The binder covers a mostly helical surface of a ferritin/DPS domain protein from Planctomycetota. An acidic stretch near the start of the target chain lies beside an arginine-bearing helix from its second half, with a few hydrophobic side chains among the charges. The binder is a nanobody (VHH) of 114 residues.

Target sequence: MEDVCELLNDLLVIENRSLPMYLASARPWSGPEGAAAQAELSKIAVDQRRIVDILGGLIVSRGGMVDMGEFPMEFTDLHDLSVSFVLPQIIRRQRSDIVNIQRIAEQLSSDVACRSIAEEALGSAKGHLELLEELASARTVA

Starting nanobody: DVQLQESGGGLVQAGGSLRLSCAASGSIFDLFEIGWWRQAPGKEREFVARIRVSIRTKLADSVKGRFTISIDSAENTLALQMNRLKPEDTAVYYCFADNTDDYWGQGTQVTVSS

In silico complex, binder last:
């Protein structure tokens, strides 16, 4: 039995506790090498924040309680690492998140409003993956 | 295909503690859900605890406050810390993962004596 609010909270946590959200806030890179990555992560975080806000509203409207998710402490291990090391890990996690988002969207098929937001999150996540892959490719050419 | 292997089961006196581990063949962070179920003799498997999307924890009401579920990222293992054990916690404990398909470990016996 899939509870709609449980699925919405699963999606909310994916969006709220992602590496882009953490790195956009922590801003671990200060040199020109990291500036492009930081800019892309900031754009991704803006998109994810908007989705989190919408999901919070849907959860409350359906009588649920919002679960923002506990901070993933393993992310602090990445804080002091170079862009070249962290970027592949961001991409790997983004691919995993896309699979989970798609799964959540499929399970929301009987709730049009919730399914619609999940599909938007999925499309957004795929676009974000393309940006991250382009960033990784540009670094190897330079 | 995910391979799961439990460890840490055994015999313990009531009130004692035990820590179960579940090793996974792939990254636990890629799994939609990973958790623990248990089966006492003659009963159906019942939910104990799980983590969804590597972050969202849930525990069965019967174990809340006594059990803690966590992921050890360095060892790529799922842990179940069981405190204040009771005879009714006696069961085979199974590691479970949900990723496209359901995957189960072989189980580890936990026996709590009075």

Residues are numbered sequentially along each chain, without an antibody numbering scheme. Every structure and every statement about binding here comes from prediction, not measurement. Each design is made from the best design so far and compared with it, and swaps are always in the binder.

## Design 1

Swapping Thr100 to Ile in CDR3 leaves predicted affinity about the same. Threonine only grazes the target's Arg103, and so does isoleucine, so the extra hydrophobic bulk seems to find little to cover. Binder Arg52 also stops resting against target Asp10. The starting design stays.

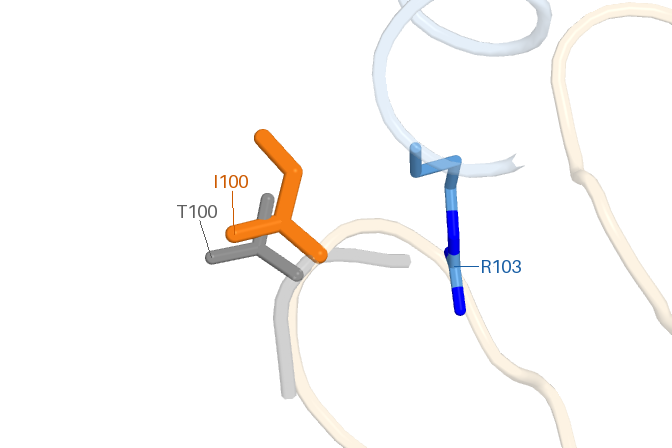
Thr100 to Ile beside target Arg103, with the old side chain in gray, the new one in orange and target residues in blue. The close-ups each come from a single predicted structure, whose polar contacts are dashed; only those that persist from model to model count as bonds in the text.

## Design 2

Arg56 to Lys and Asn99 to Val together make computed binding fall sharply. In CDR2, Arg56 forms salt bridges with the target's Glu6, Asp10 and Asp67, hydrogen-bonds to the Glu6 backbone and lies against Asn9 and Val13. Binder Asn99 merely brushes target Arg103.

The new complex cannot be modelled reliably. Lysine keeps the charge but lacks arginine's broad, flat hydrogen-bonding group, a plausible cost, though the valine may contribute. Both swaps are dropped.

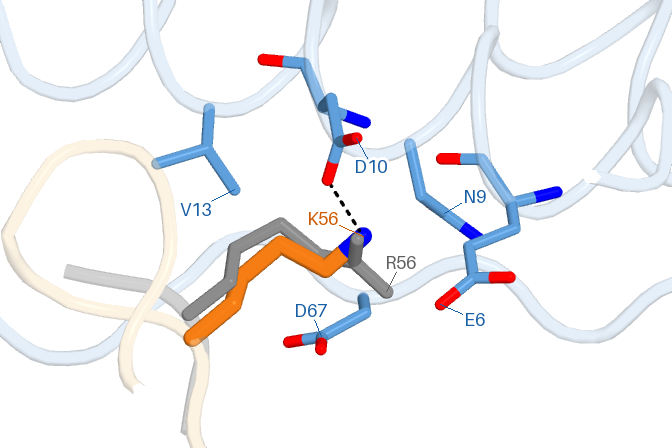
Arg56 to Lys, with target Glu6, Asn9, Asp10, Val13 and Asp67.

## Design 3

Val53 to Lys, in CDR2, is predicted to impair binding. Lysine keeps valine's contacts with the target's Val13 and Ile14 and adds a salt bridge to its Asp97. However, binder Phe32 leaves target Arg103 and Ile104 for Asp10, and binder Arg52 loses its close fit against Asp10. The disturbed packing probably outweighs the new charge pairing. Val53 is retained.

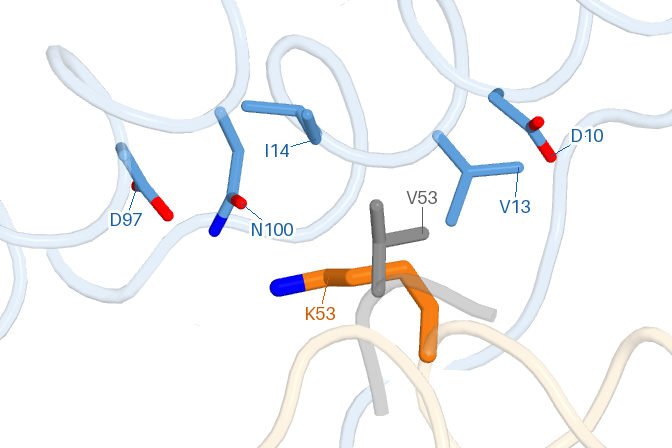
Val53 to Lys among target Asp10, Val13, Ile14, Asp97 and Asn100.

## Design 4

With Phe29 to Leu and Ile55 to Val, computed binding holds level. In CDR1, leucine rests against the target's Glu74 as phenylalanine does. Ile55 lies against target Val13, Arg17 and Gly69, whereas the shorter valine only skims Val13 and Glu70. Both positions appear to tolerate a smaller hydrophobic residue, but neither swap is adopted.

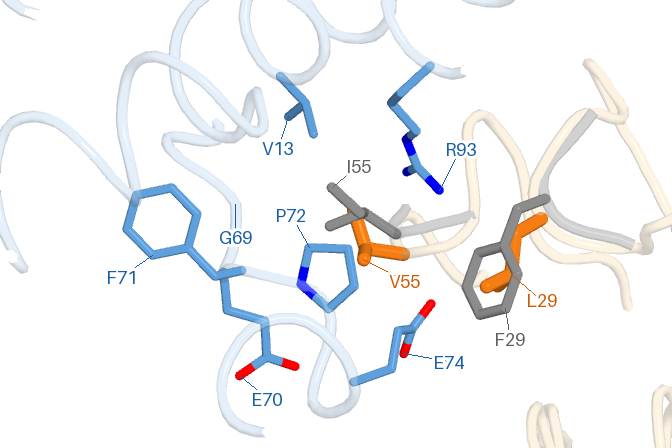
Phe29 to Leu and Ile55 to Val, with target residues including Val13, Gly69, Glu70 and Glu74.

## Design 5

Predicted affinity falls steeply with Arg52 to His and Arg56 to Asn. The original arginines both form salt bridges with the target's Asp10, and Arg56 also reaches its Glu6 and Asp67. No dependable placement of the new binder emerges. Putting shorter, largely neutral side chains opposite this acidic patch likely removes much of the attraction, although the two losses cannot be separated. Both arginines stay.

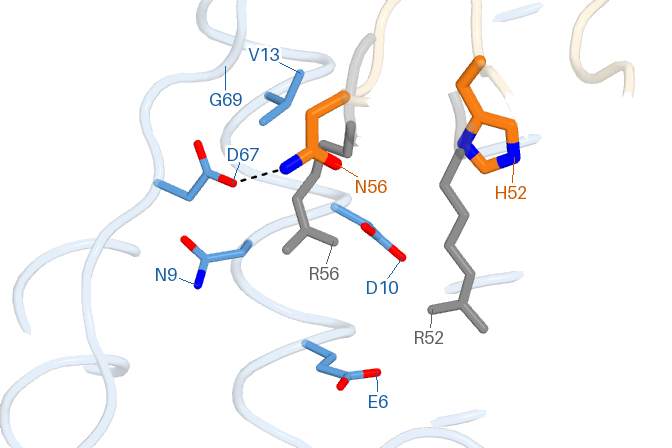
Arg52 to His and Arg56 to Asn, with target residues including Glu6, Asp10 and Asp67.

## Design 6

The single swap Asn99 to Phe is predicted to improve binding. Where asparagine makes only glancing contact with the target's Arg103, the new CDR3 residue forms a backbone hydrogen bond with it. The ring may help by settling the loop against the helix, though the contacts do not establish that. This becomes the best design so far, and Phe99 is carried forward.

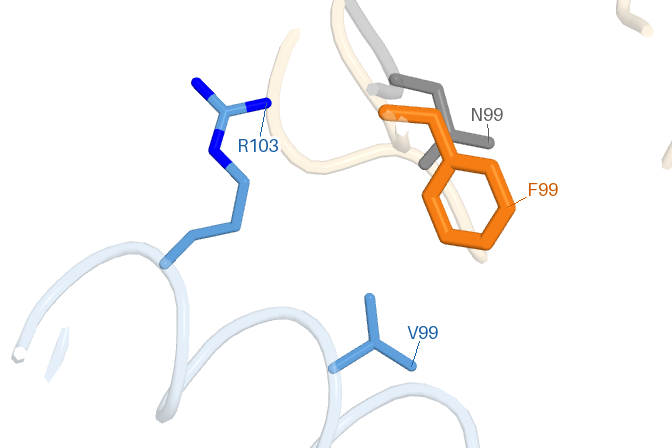
Asn99 to Phe near target Val99 and Arg103.

## Design 7

Combining Ser27 to Tyr with Arg52 to Asn sends computed binding far down. In CDR1, tyrosine lies against the target's Arg92, which serine hardly reaches. In CDR2, Arg52's salt bridges to target Glu2 and Asp10 give way to a faint contact with Asp10. Binder Arg50 also loses its salt bridge to target Glu6, and binder Val53 and Ile55 come off target Val13.

A new hydrogen bond from binder Ser54 to target Asp10 does not compensate. The lost charge is the likelier cause, but the tyrosine is not tested alone. Neither swap is kept.

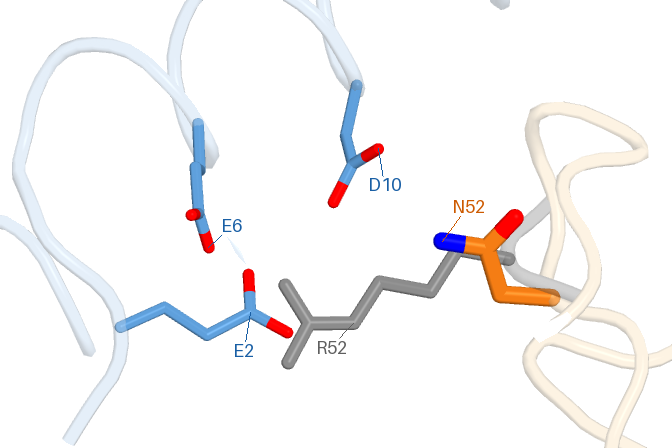
Arg52 to Asn facing target Glu2, Glu6 and Asp10.

## Design 8

Predicted affinity rises with Phe32 to Leu and Asp101 to Arg. At this stage Phe32, in CDR1, sits against the target's Asp10, Asn100 and Ile104. Leucine nestles against Arg103 and Ile104 and makes a backbone hydrogen bond to Asn100, as binder Asp30 now does too. Binder Asp101 has no lasting target contact, and arginine there only grazes target Arg103.

The smaller leucine may let CDR1 sit closer to the helix, although binder Phe99 loses its backbone bond to target Arg103 and the gain cannot be assigned to either swap. Both join the best design so far.

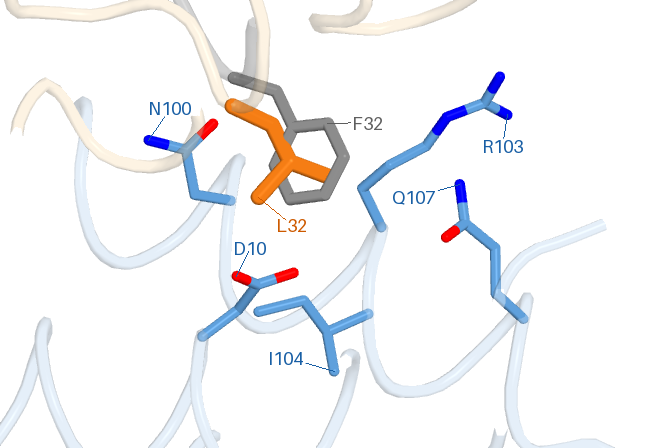
Phe32 to Leu among target Asp10, Asn100, Arg103, Ile104 and Gln107.

## Design 9

Arg56 to Phe, paired with Arg101 to Ser, is predicted to impair binding severely. Arg56 had been bridging the target's Glu6, Asp10 and Asp67, while Arg101 had only a marginal contact with its Arg103. The prediction yields no trustworthy arrangement of the new complex. An aromatic ring offers bulk but no charge for these carboxylates, which points to position 56 without clearing the serine. Both swaps are discarded.

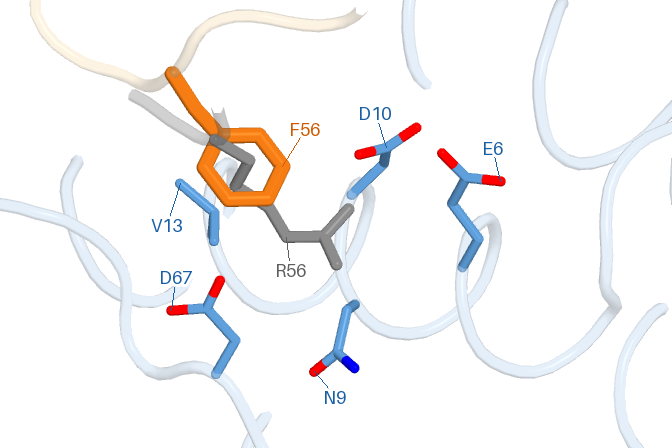
Arg56 to Phe, with target Glu6, Asn9, Asp10, Val13 and Asp67.

## Design 10

Computed binding goes up with Ile55 to Asn and Thr100 to Ser. Asparagine gives up isoleucine's contacts with the target's Val13 and Arg17 and makes no steady ones of its own. Serine, like threonine, just brushes target Val99 and Arg103.

These contacts do not explain the gain, but there are changes elsewhere. Binder Ser54 hydrogen-bonds to target Asp10 and binder Asp30 gains a salt bridge to target Arg93, while binder Val53 and Arg56 move off target Val13. Both swaps are carried into a new best design so far.

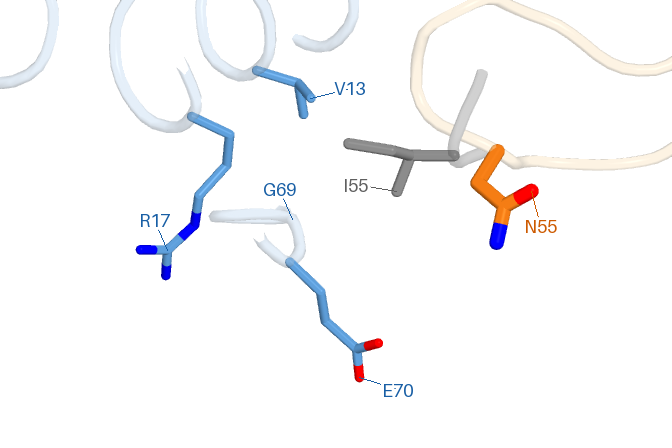
Ile55 to Asn near target Val13, Arg17, Gly69 and Glu70.

## Design 11

When Arg56 to His is combined with Phe99 to Tyr, predicted affinity falls a long way. Arg56 by now simply leans on the target's Glu6, and histidine holds no consistent contact. Phe99 covers target Ser96, Val99 and Asn100, and tyrosine keeps the latter two but loses Ser96. The drop is large for such modest changes, and may reflect less positive charge near the acidic patch, a poorly accommodated hydroxyl, or both. The pair is rejected.

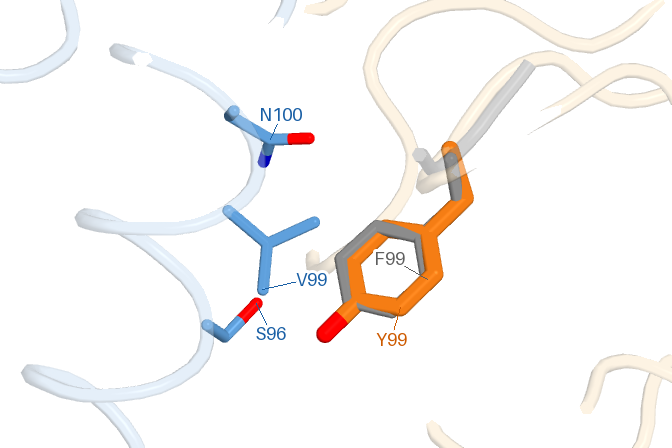
Phe99 to Tyr beside target Ser96, Val99 and Asn100.

## Design 12

Ser27 to Ile with Arg56 to Val makes computed binding go down. Isoleucine, like serine, scarcely meets the target's Arg92. Valine loses arginine's contact with target Glu6 and only skims Asp67, while binder Arg52 and Ser54 fit less closely against target Asp10. A short, neutral residue at 56 may loosen CDR2, though it again comes with another swap. Neither is retained.

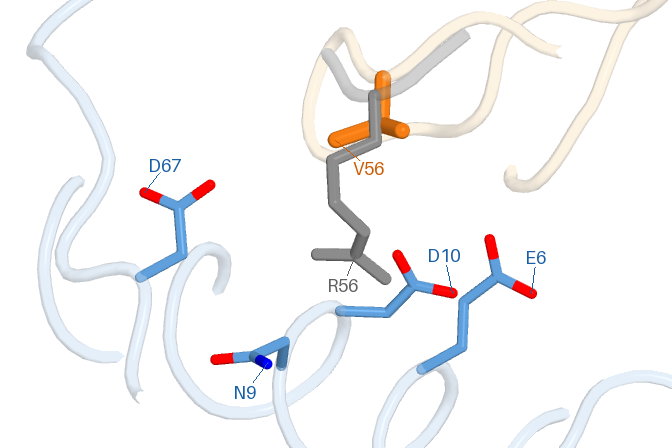
Arg56 to Val, with target Glu6, Asn9, Asp10 and Asp67.

## Design 13

On its own, Leu32 to Asp is predicted to impair binding greatly. Leucine fits among the target's Asp10, Asn100, Arg103 and Ile104, with a backbone hydrogen bond to Asn100. Aspartate trades all this for a salt bridge to Arg103. The binder shifts, and its Asp30 loses the salt bridges to target Arg92 and Arg93. A carboxylate seems ill suited to a partly hydrophobic site bordered by an acid. Leu32 stays.

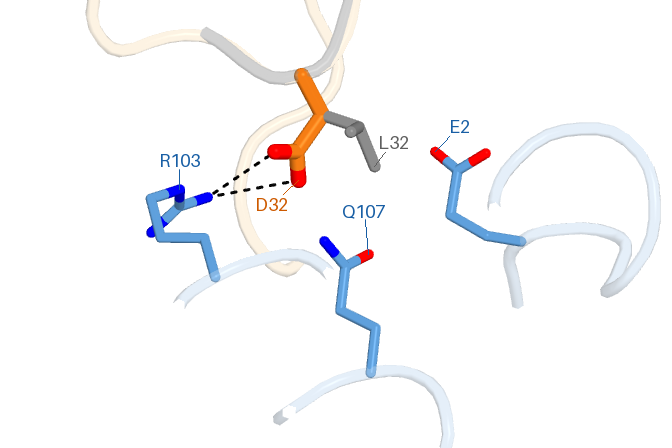
Leu32 to Asp with target Glu2, Arg103 and Gln107, the old binder laid onto the new pose.

## Design 14

Leu32 to Met brings a large fall in predicted affinity. Methionine preserves leucine's contacts with the target's Asp10, Asn100 and Ile104, including the backbone bond, but no longer lies against Arg103. Binder Asp98 loses its hydrogen bond to target Gln107, and binder Arg52 eases off target Asp10.

These changes hardly account for the size of the fall. Hydrophobicity alone appears insufficient here, and leucine's compact, branched shape may matter. Leucine is kept.

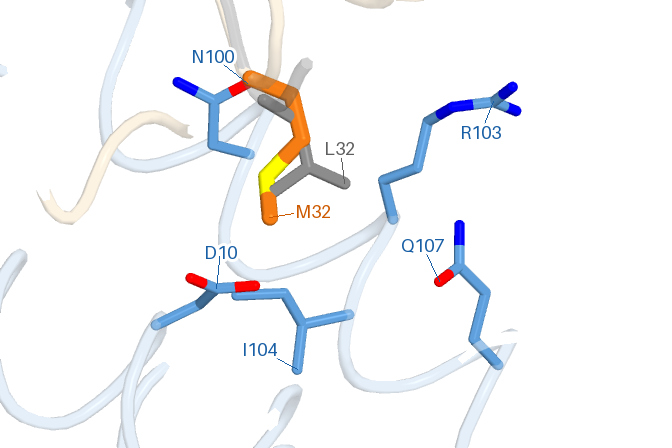
Leu32 to Met among target Asp10, Asn100, Arg103, Ile104 and Gln107.

## Design 15

Asn55 to Ile, which restores the starting residue, leaves computed binding essentially unchanged. Isoleucine meets the target's Val13 and Gly69 where asparagine has no steady partner. Binder Val53 returns to target Val13, but binder Ser54 loses Val13 and its hydrogen bond to Asp10.

The two arrangements seem about equivalent. This suggests that the gain in design 10 owes more to Ser100, for reasons the contacts do not show. Asn55 remains.

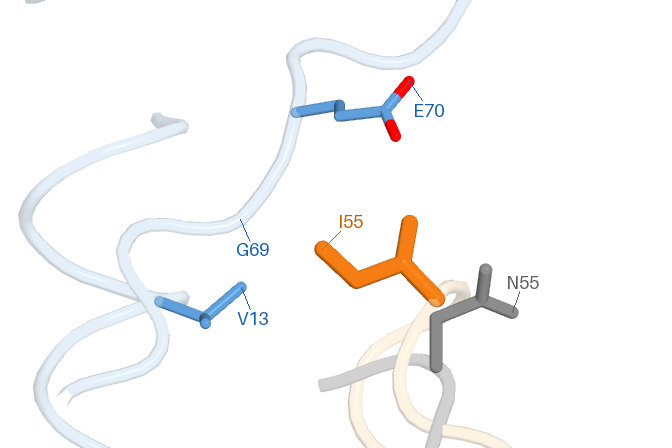
Asn55 to Ile near target Val13, Gly69 and Glu70.

## Design 16

Predicted affinity is much the same after Ser54 to Gly. Serine's hydrogen bond to the target's Asp10 and its contact with Val13 disappear. In exchange, glycine makes a backbone-to-backbone hydrogen bond with target Glu70, which binder Asn55 also engages. The tip of CDR2 apparently has more than one workable position. The swap is not adopted.

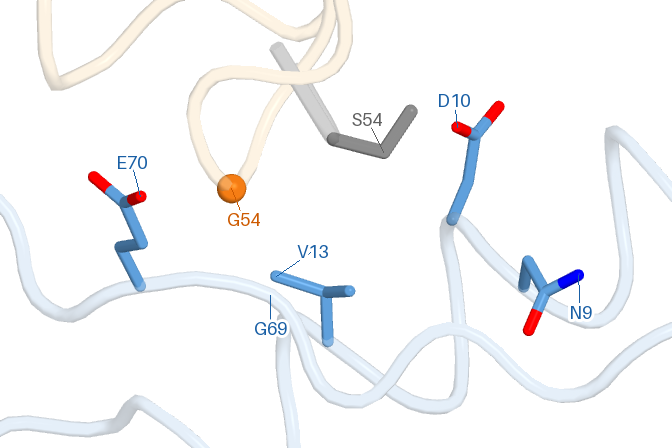
Ser54 to Gly, with target Asn9, Asp10, Val13, Gly69 and Glu70.

## The resulting nanobody

Design 10 is the best overall, with a confidently modelled interface and predicted binding far above that of the start. It carries Phe32 to Leu, Ile55 to Asn, Asn99 to Phe, Thr100 to Ser and Asp101 to Arg.

Final nanobody: DVQLQESGGGLVQAGGSLRLSCAASGSIFDLLEIGWWRQAPGKEREFVARIRVSNRTKLADSVKGRFTISIDSAENTLALQMNRLKPEDTAVYYCFADFSRDYWGQGTQVTVSS

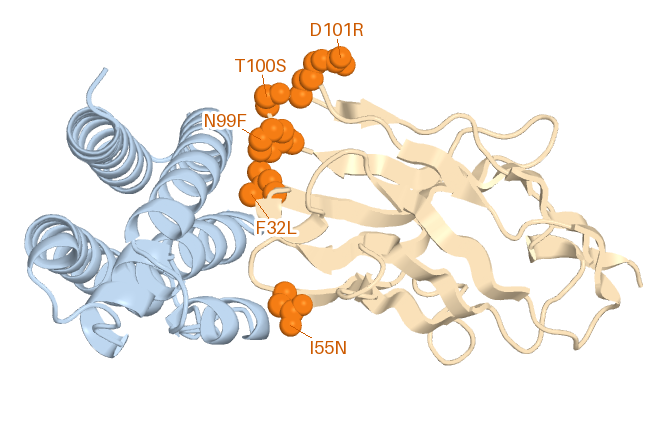
The whole final complex, with the target in pale blue, the binder in pale orange and side chains that differ from the start as orange spheres.

## What this target wants

The predictions favor charges matched to each side of the site. On the acidic side, binder Arg50 pairs with target Glu6, Arg52 pairs with Asp10, and Arg56 rests against Glu6. Every design replacing Arg52 or Arg56 has lower predicted affinity, though each includes a second swap. On the basic side, binder Asp30 pairs with target Arg92 and Arg93, while binder Asp98 and Asp102 pair with target Arg103. These aspartates and Arg50 are never swapped, so their role is inferred from contacts alone.

Between the charges, the predictions favor well-fitted hydrophobic side chains: leucine at 32 against target Arg103 and Ile104, valine at 53 against target Ile14, and phenylalanine at 99 over target Ser96, Val99 and Asn100. Serine appears preferable at 100, and positions 29, 54 and 55 tolerate the alternatives tried.

They argue against stripping arginines from CDR2, against methionine at 32, and against aspartate at 32 or lysine at 53, where a new salt bridge comes with disturbed packing and weaker computed binding.